A minibinder against a bacterial HicB-like antitoxin

We begin with a 63-residue minibinder that lays a strand alongside a strand of its target, a bacterial HicB-like antitoxin domain-containing protein, and rests a helix on the neighboring surface. The structures and binding effects, however plausible, are predictions rather than measurements.

Here is the target: MKSYNYPVTIKILYEKEAKEAPYIAYIPEFDVSSCGKTEEIAVKNVRQALEITIEEVKRKGNLEEFLQESGISVKKSLFSFPKIIIQPFPFYL

And here is the starting design: MRRRIRIFELFRIARRLFREEVPPLPIDWSDALLIFSSRAGGVLIVAPDGRRYWFPLERLERR

Predicted complex (target, then binder):
Amino acid sequence: MKSYNYPVTIKILYEKEAKEAPYIAYIPEFDVSSCGKTEEIAVKNVRQALEITIEEVKRKGNLEEFLQESGISVKKSLFSFPKIIIQPFPFYL
Amino acid sequence: MRRRIRIFELFRIARRLFREEVPPLPIDWSDALLIFSSRAGGVLIVAPDGRRYWFPLERLERR
Repeated sequence: MKSYNYPVTIKILYEKEAKEAPYIAYIPEFDVSSCGKTEEIAVKNVRQALEITIEEVKRKGNLEEFLQESGISVKKSLFSFPKIIIQPFPFYL
Repeated sequence: MRRRIRIFELFRIARRLFREEVPPLPIDWSDALLIFSSRAGGVLIVAPDGRRYWFPLERLERR
């Protein structure tokens, strides 16, 4: 079985109004979100959410299209992954 | 004017709809996994027993 390590970004938001699960975790590369009571739980949950999303997409036969929407091209069983760059932006309030 | 619904609000509405529509079961829903993807177009709730419940955005955005 062949596995691929694709880096993902996990963004964490704290939403005080979301009393039951105030930590929102978001993976922008695949547009998948989940939540949790703590930051650690939200991270665990969003990773599981991505796994389930991929599983559902594979079951429906849409995996290649799903990957292409995330910038992952598939060509003769070769995968081309986008680069991730994090840069500071000046932001004045 | 279009309003963006925050992700935590989508989760809140999905939980509410779930509680109204799914018969009460002896399940600890604090362990349920909530999944949102705008590409999928809704919220998926995965119960601790593995059952999955789908709530499309059309339902969530109406109330």

The binder's first strand pairs through Phe36 with target Ser33, while binder Leu33 and Ile35 lean on a target helix. The binder's own helix contributes Ile7, Phe8 and Phe11, and several of its arginines reach target glutamates. We compare each variant with the parent sequence, meaning the best design so far.

Our first substitution is S38R, at a binder loop serine that hydrogen-bonds to target Asp31. The predicted verdict is an improvement, so it joins the parent sequence. Arg38 holds Asp31 through its backbone, and its positive charge may suit this acidic neighborhood.

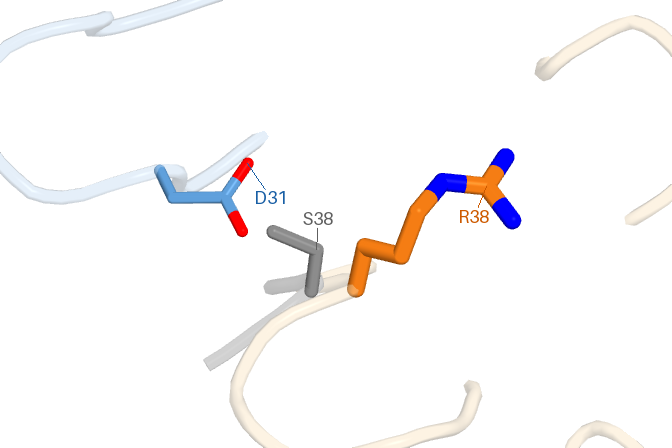
S38R beside target Asp31, with the old side chain gray, the new one orange and the target blue. Throughout, dashed lines are the polar contacts of just the one model drawn; a bond that most other predictions lack is treated as absent in the text.

Next comes F11T/F36Y/R39Y. Binder Phe11 touches target Ile24, Ser34 and Cys35, Phe36 pairs with target Ser33, and loop residue Arg39 engages target Asp31, Phe66 and Glu69. This variant probably impairs binding severely. It has no reliable modelled pose, though losing helix packing and the Glu69 salt bridge could be responsible.

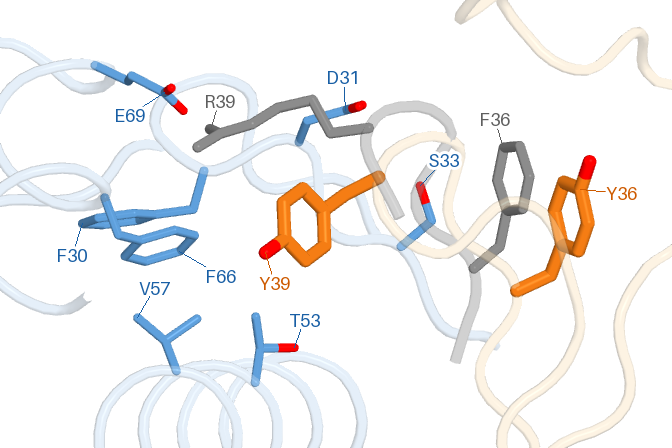
R39Y and F36Y overlaid on the parent pose, near target Asp31, Ser33, Phe66 and Glu69.

In R6I/L33Y/I35L, the binder gives up a loop arginine bridging to target Glu15 and Glu17, and strand residues lying against target Asn45, Gln48, Ala49 and Ile52. The calculation places it far below the parent sequence. Its placement is uncertain, so lost charge and altered fit against the helix are only suspects.

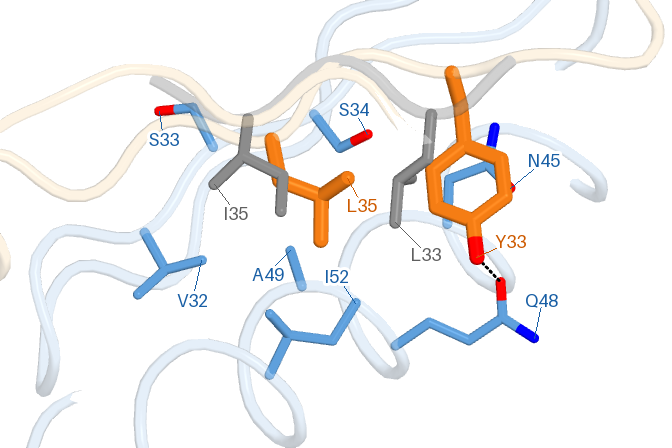
I35L and L33Y with target Asn45, Gln48, Ala49 and Ile52.

Now take F11M/R15K/L34K. Besides binder Phe11, it changes helix residue Arg15, which grazes target Glu20, and Leu34, whose backbone bonds to target Ser34. Swap these in and we expect a much weaker binder. Lys15 forms a salt bridge with Glu20 and Lys34 keeps the backbone bond, but Met11 touches only Ser34, and binder Ile7 leaves target Ile24. Thinner hydrophobic packing may be the cost.

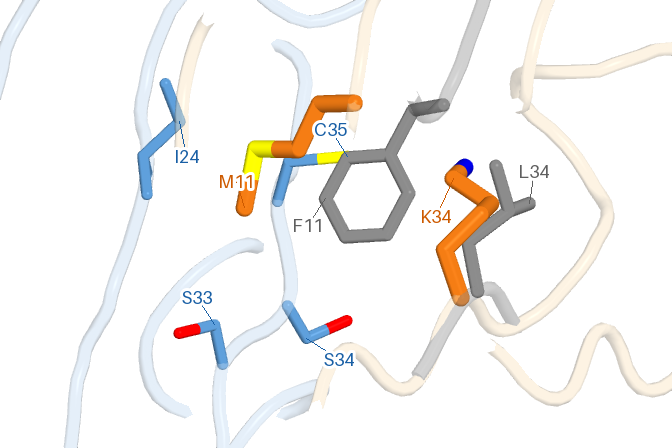
F11M and L34K with target Ile24, Ser33, Ser34 and Cys35.

F8H/R12N/L33N changes binder Phe8, against target Glu15, Glu17 and Ala18; Arg12, without a steady partner; and Leu33, against target Asn45 and Gln48. In sum, the prediction is a neutral change, and the parent stays. His8 retains Glu15 and Ala18, and Asn33 hydrogen-bonds to target Ser34, Asn45 and Gln48. These bonds may offset packing lost at binder Phe11 and Ile35.

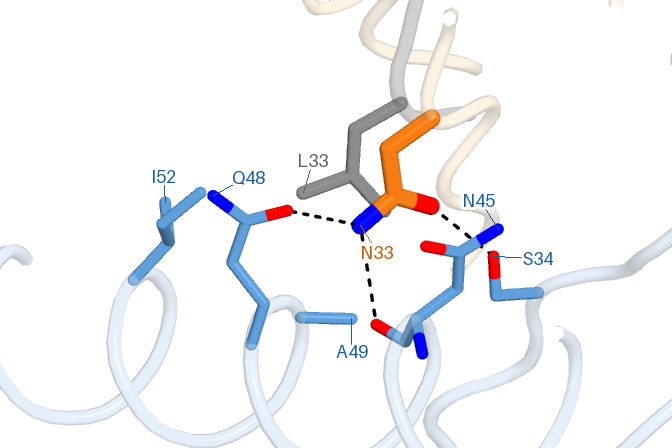
L33N with target Ser34, Asn45 and Gln48.

With L34V/S37A/R38S, we alter binder Leu34, bonded to target Ser34, and Ser37 and Arg38, both bonded to target Asp31. Binding is predicted to suffer greatly. No dependable pose emerges, but alanine lacks the hydroxyl that Ser37 offers Asp31's backbone, and the earlier gain at position 38 is presumably undone.

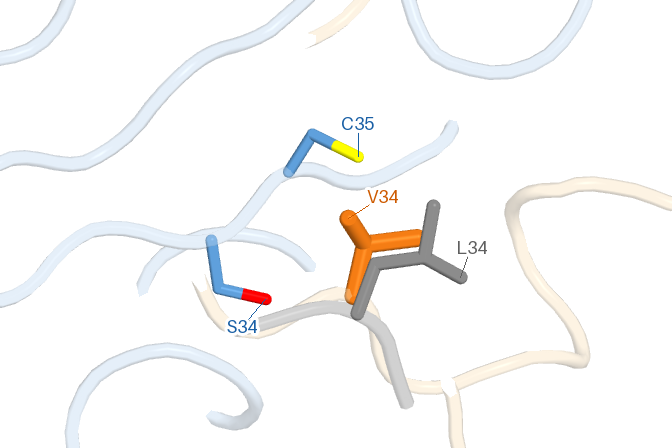
L34V beside target Ser34 and Cys35.

F11L/S37T/R39D revisits the binder's helix phenylalanine, its serine at target Asp31 and its arginine at target Glu69. Modelling puts it far beneath the parent sequence. We cannot trust its geometry, although an aspartate facing acidic residues would plausibly be repelled.

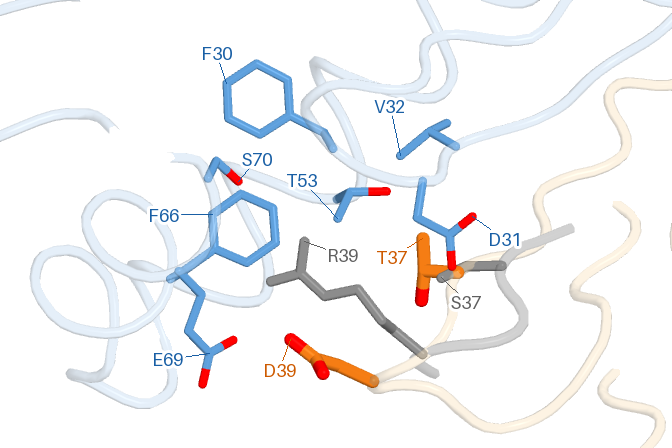
R39D and S37T with target Asp31, Thr53, Phe66 and Glu69.

Consider F8S/E21D/R63Q. Binder Phe8 lies against target Glu15, Glu17 and Ala18, while binder Glu21 and Arg63 have no lasting contacts. Make these substitutions and the predicted binding ends up stronger, so all are carried forward. Ser8 hydrogen-bonds to Glu15 and touches target Ile24, although binder Arg6 loses its salt bridges and Phe11 leaves Ile24. A small polar residue may suit this acidic edge, but its effect is not isolated.

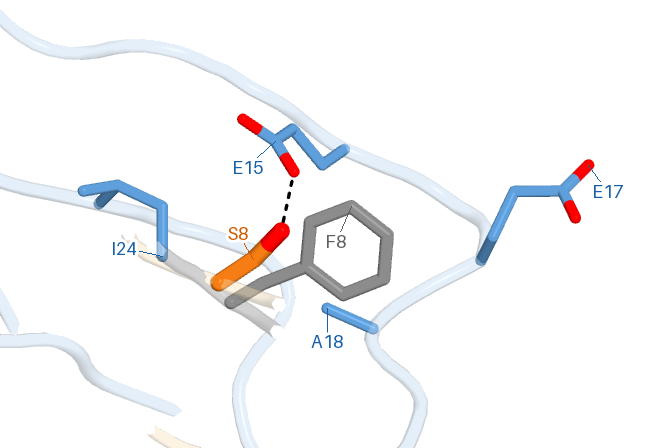
F8S with target Glu15, Glu17, Ala18 and Ile24.

A40Q lengthens a binder loop alanine that has no steady contact. The computed result is neutral, and we keep the parent. Gln40 brushes target Thr53, Val57 and Phe66, and binder Arg6 regains target Glu15, apparently to little effect.

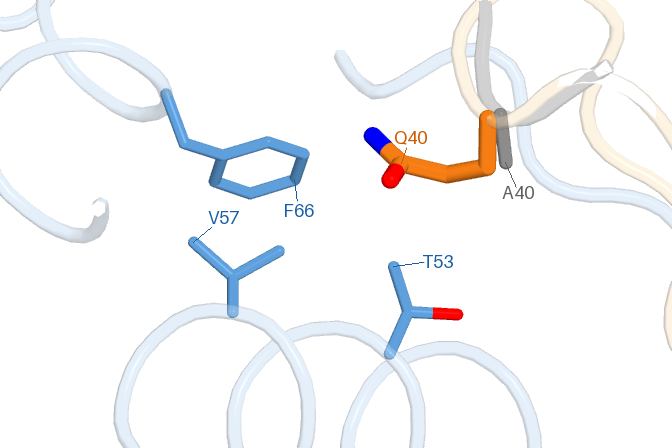
A40Q with target Thr53, Val57 and Phe66.

F36Q/S37Y/R52A changes the binder's strand at target Ser33 and Asp31, along with Arg52, which reaches from its third strand to target Glu55 and Glu56. This probably weakens binding greatly. The pose is unresolved; lost salt bridges and a crowded strand pairing are both possible causes.

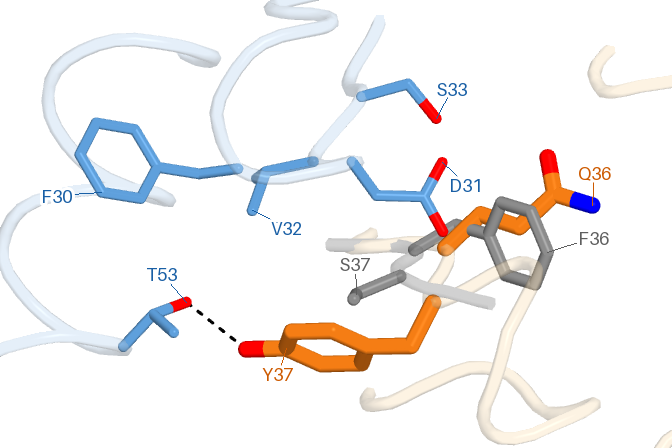
F36Q and S37Y with target Asp31, Val32, Ser33 and Thr53.

In I35Y/R38K/R39N, we replace binder Ile35, against target Ala49 and Ile52, and the loop arginines that between them hold target Asp31, Phe66, Glu69 and Ser70. The prediction ranks it far below the parent sequence. Tyr35 hydrogen-bonds to target Thr53 but leaves Ile52, Lys38 rests against Asp31, and Asn39 merely skims target Val57. Dismantling the loop's network likely outweighs the new bond.

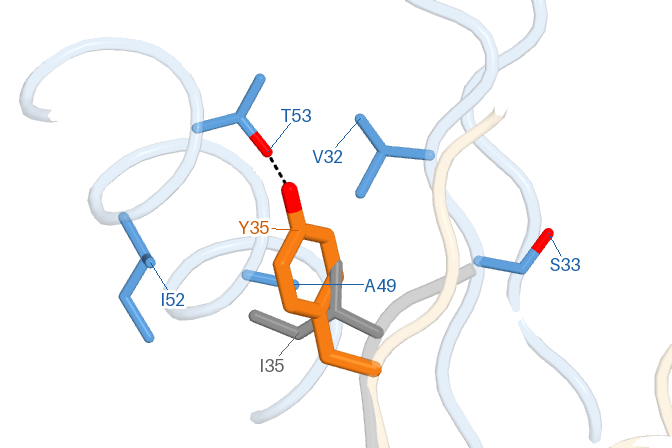
I35Y with target Val32, Ala49, Ile52 and Thr53.

Now R6I comes alone, at a binder arginine that currently just grazes target Glu15. Swap it in and we get a weaker binder, by prediction. Ile6 also grazes Glu15, and packing elsewhere increases, so the contacts do not explain this. Longer-range attraction to the glutamates may matter.

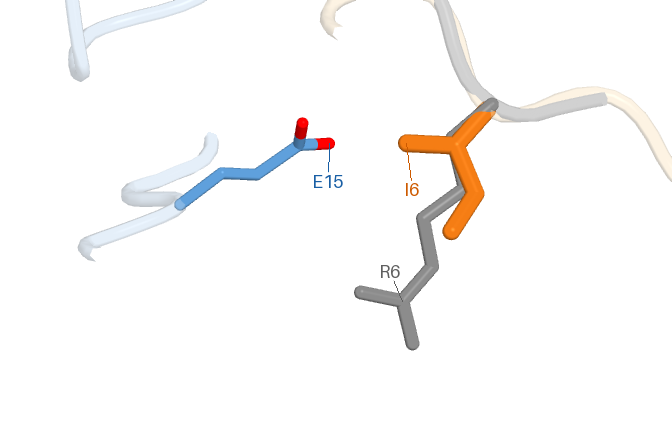
R6I beside target Glu15.

P24E/A40Q/Y53F alters two binder loop positions and one in the third strand, none in steady contact with the target. The predicted verdict is an improvement, and this becomes the parent sequence. Gln40 again makes only glancing contact, Glu24 and Phe53 have no steady partners, and binder Trp29 now meets target Glu20. Since A40Q alone is neutral, the other substitutions or the combination may help indirectly.

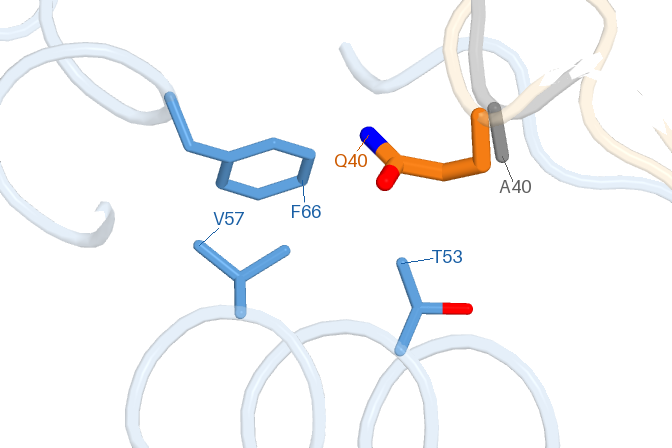
A40Q in this variant, near target Thr53, Val57 and Phe66.

L34N/F36N/R52K changes the binder residues bonded to target Ser34 and Ser33, and the arginine spanning target Glu55 and Glu56. It probably impairs binding badly. The backbone bonds survive, but Asn36 lacks the ring's packing against Ser33, and Lys52 reaches only Glu56. Backbone pairing alone seems insufficient.

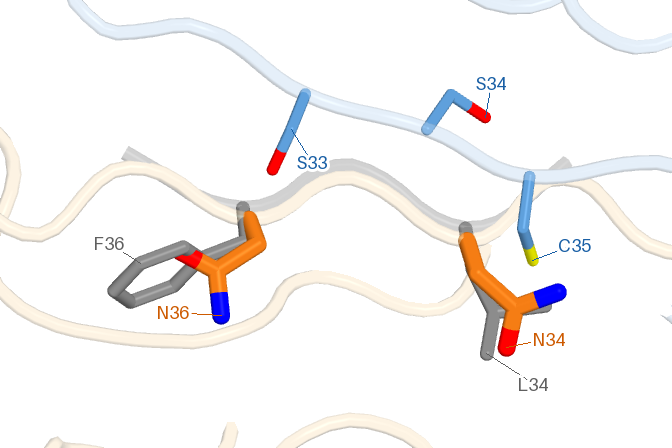
F36N and L34N with target Ser33, Ser34 and Cys35.

I7L/S37Y/R52I replaces binder Ile7, which sits on target Ile24 and Ser33, together with the Asp31-bonded serine and that same arginine. The calculation sets it far under the parent sequence. The binder shifts: Tyr37 meets target Val32 and Thr53, Leu7 hardly reaches Ser33, and binder Ile52 has no steady partner. The new contacts apparently cannot replace the old.

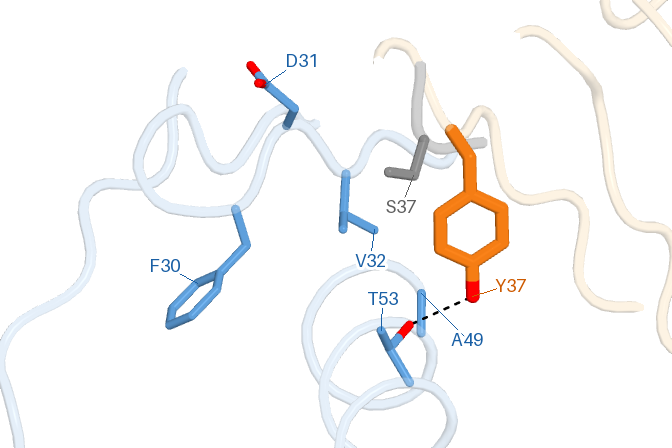
S37Y with target Asp31, Val32, Ala49 and Thr53.

L33Y/S37Y/R52Y puts tyrosines where the binder touches target Asn45 and Gln48, Asp31, and Glu55 and Glu56, respectively. With these in place, we expect much weaker binding. Tyr33 keeps Asn45, Tyr37 bonds to target Ala49 and Thr53 instead of Asp31, and Tyr52 forms no salt bridges. Binder Ile35 also leaves target Ile52, suggesting that added bulk compounds the lost charge.

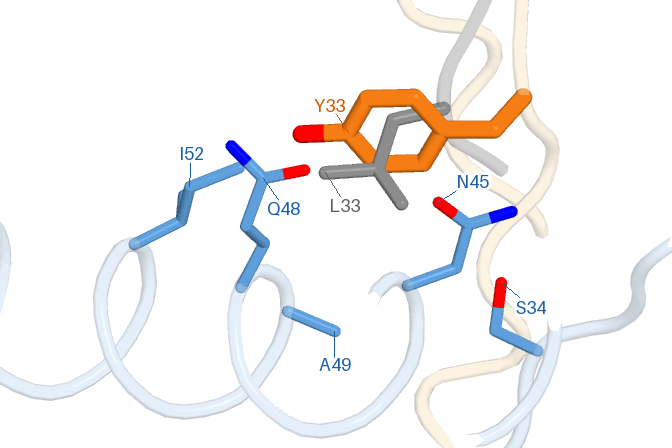
L33Y with target Asn45, Gln48, Ala49 and Ile52.

The best design therefore carries F8S/E21D/P24E/S38R/A40Q/Y53F/R63Q. It is predicted to be far better than the start, with a confidently modelled interface.

Its sequence is: MRRRIRISELFRIARRLFREDVPELPIDWSDALLIFSRRQGGVLIVAPDGRRFWFPLERLERQ

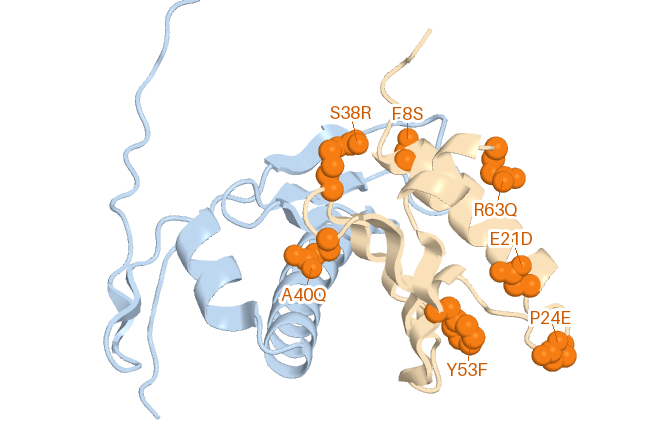
The final complex, with the target pale blue, the binder pale orange and side chains that differ from the start as orange spheres.

So what does this target want? The predictions favor a binder strand paired along target Asp31 to Ser34, with hydrophobic Ile35, aromatic Phe36 and small, hydroxyl-bearing Ser37, supported by Ile7 and Phe11 on the helix. Around that core they favor arginines: at binder position 6 near target Glu15, 38 near Asp31, 39 at Glu69, and 52 at Glu55 and Glu56. Binder positions 8 and 33 can accept polar side chains.

The predictions argue against removing those charges, enlarging Ser37, or giving up the rings at 11 and 36. Of these preferences, only the arginines at 6 and 38 rest on single substitutions; we infer the others from changes made together.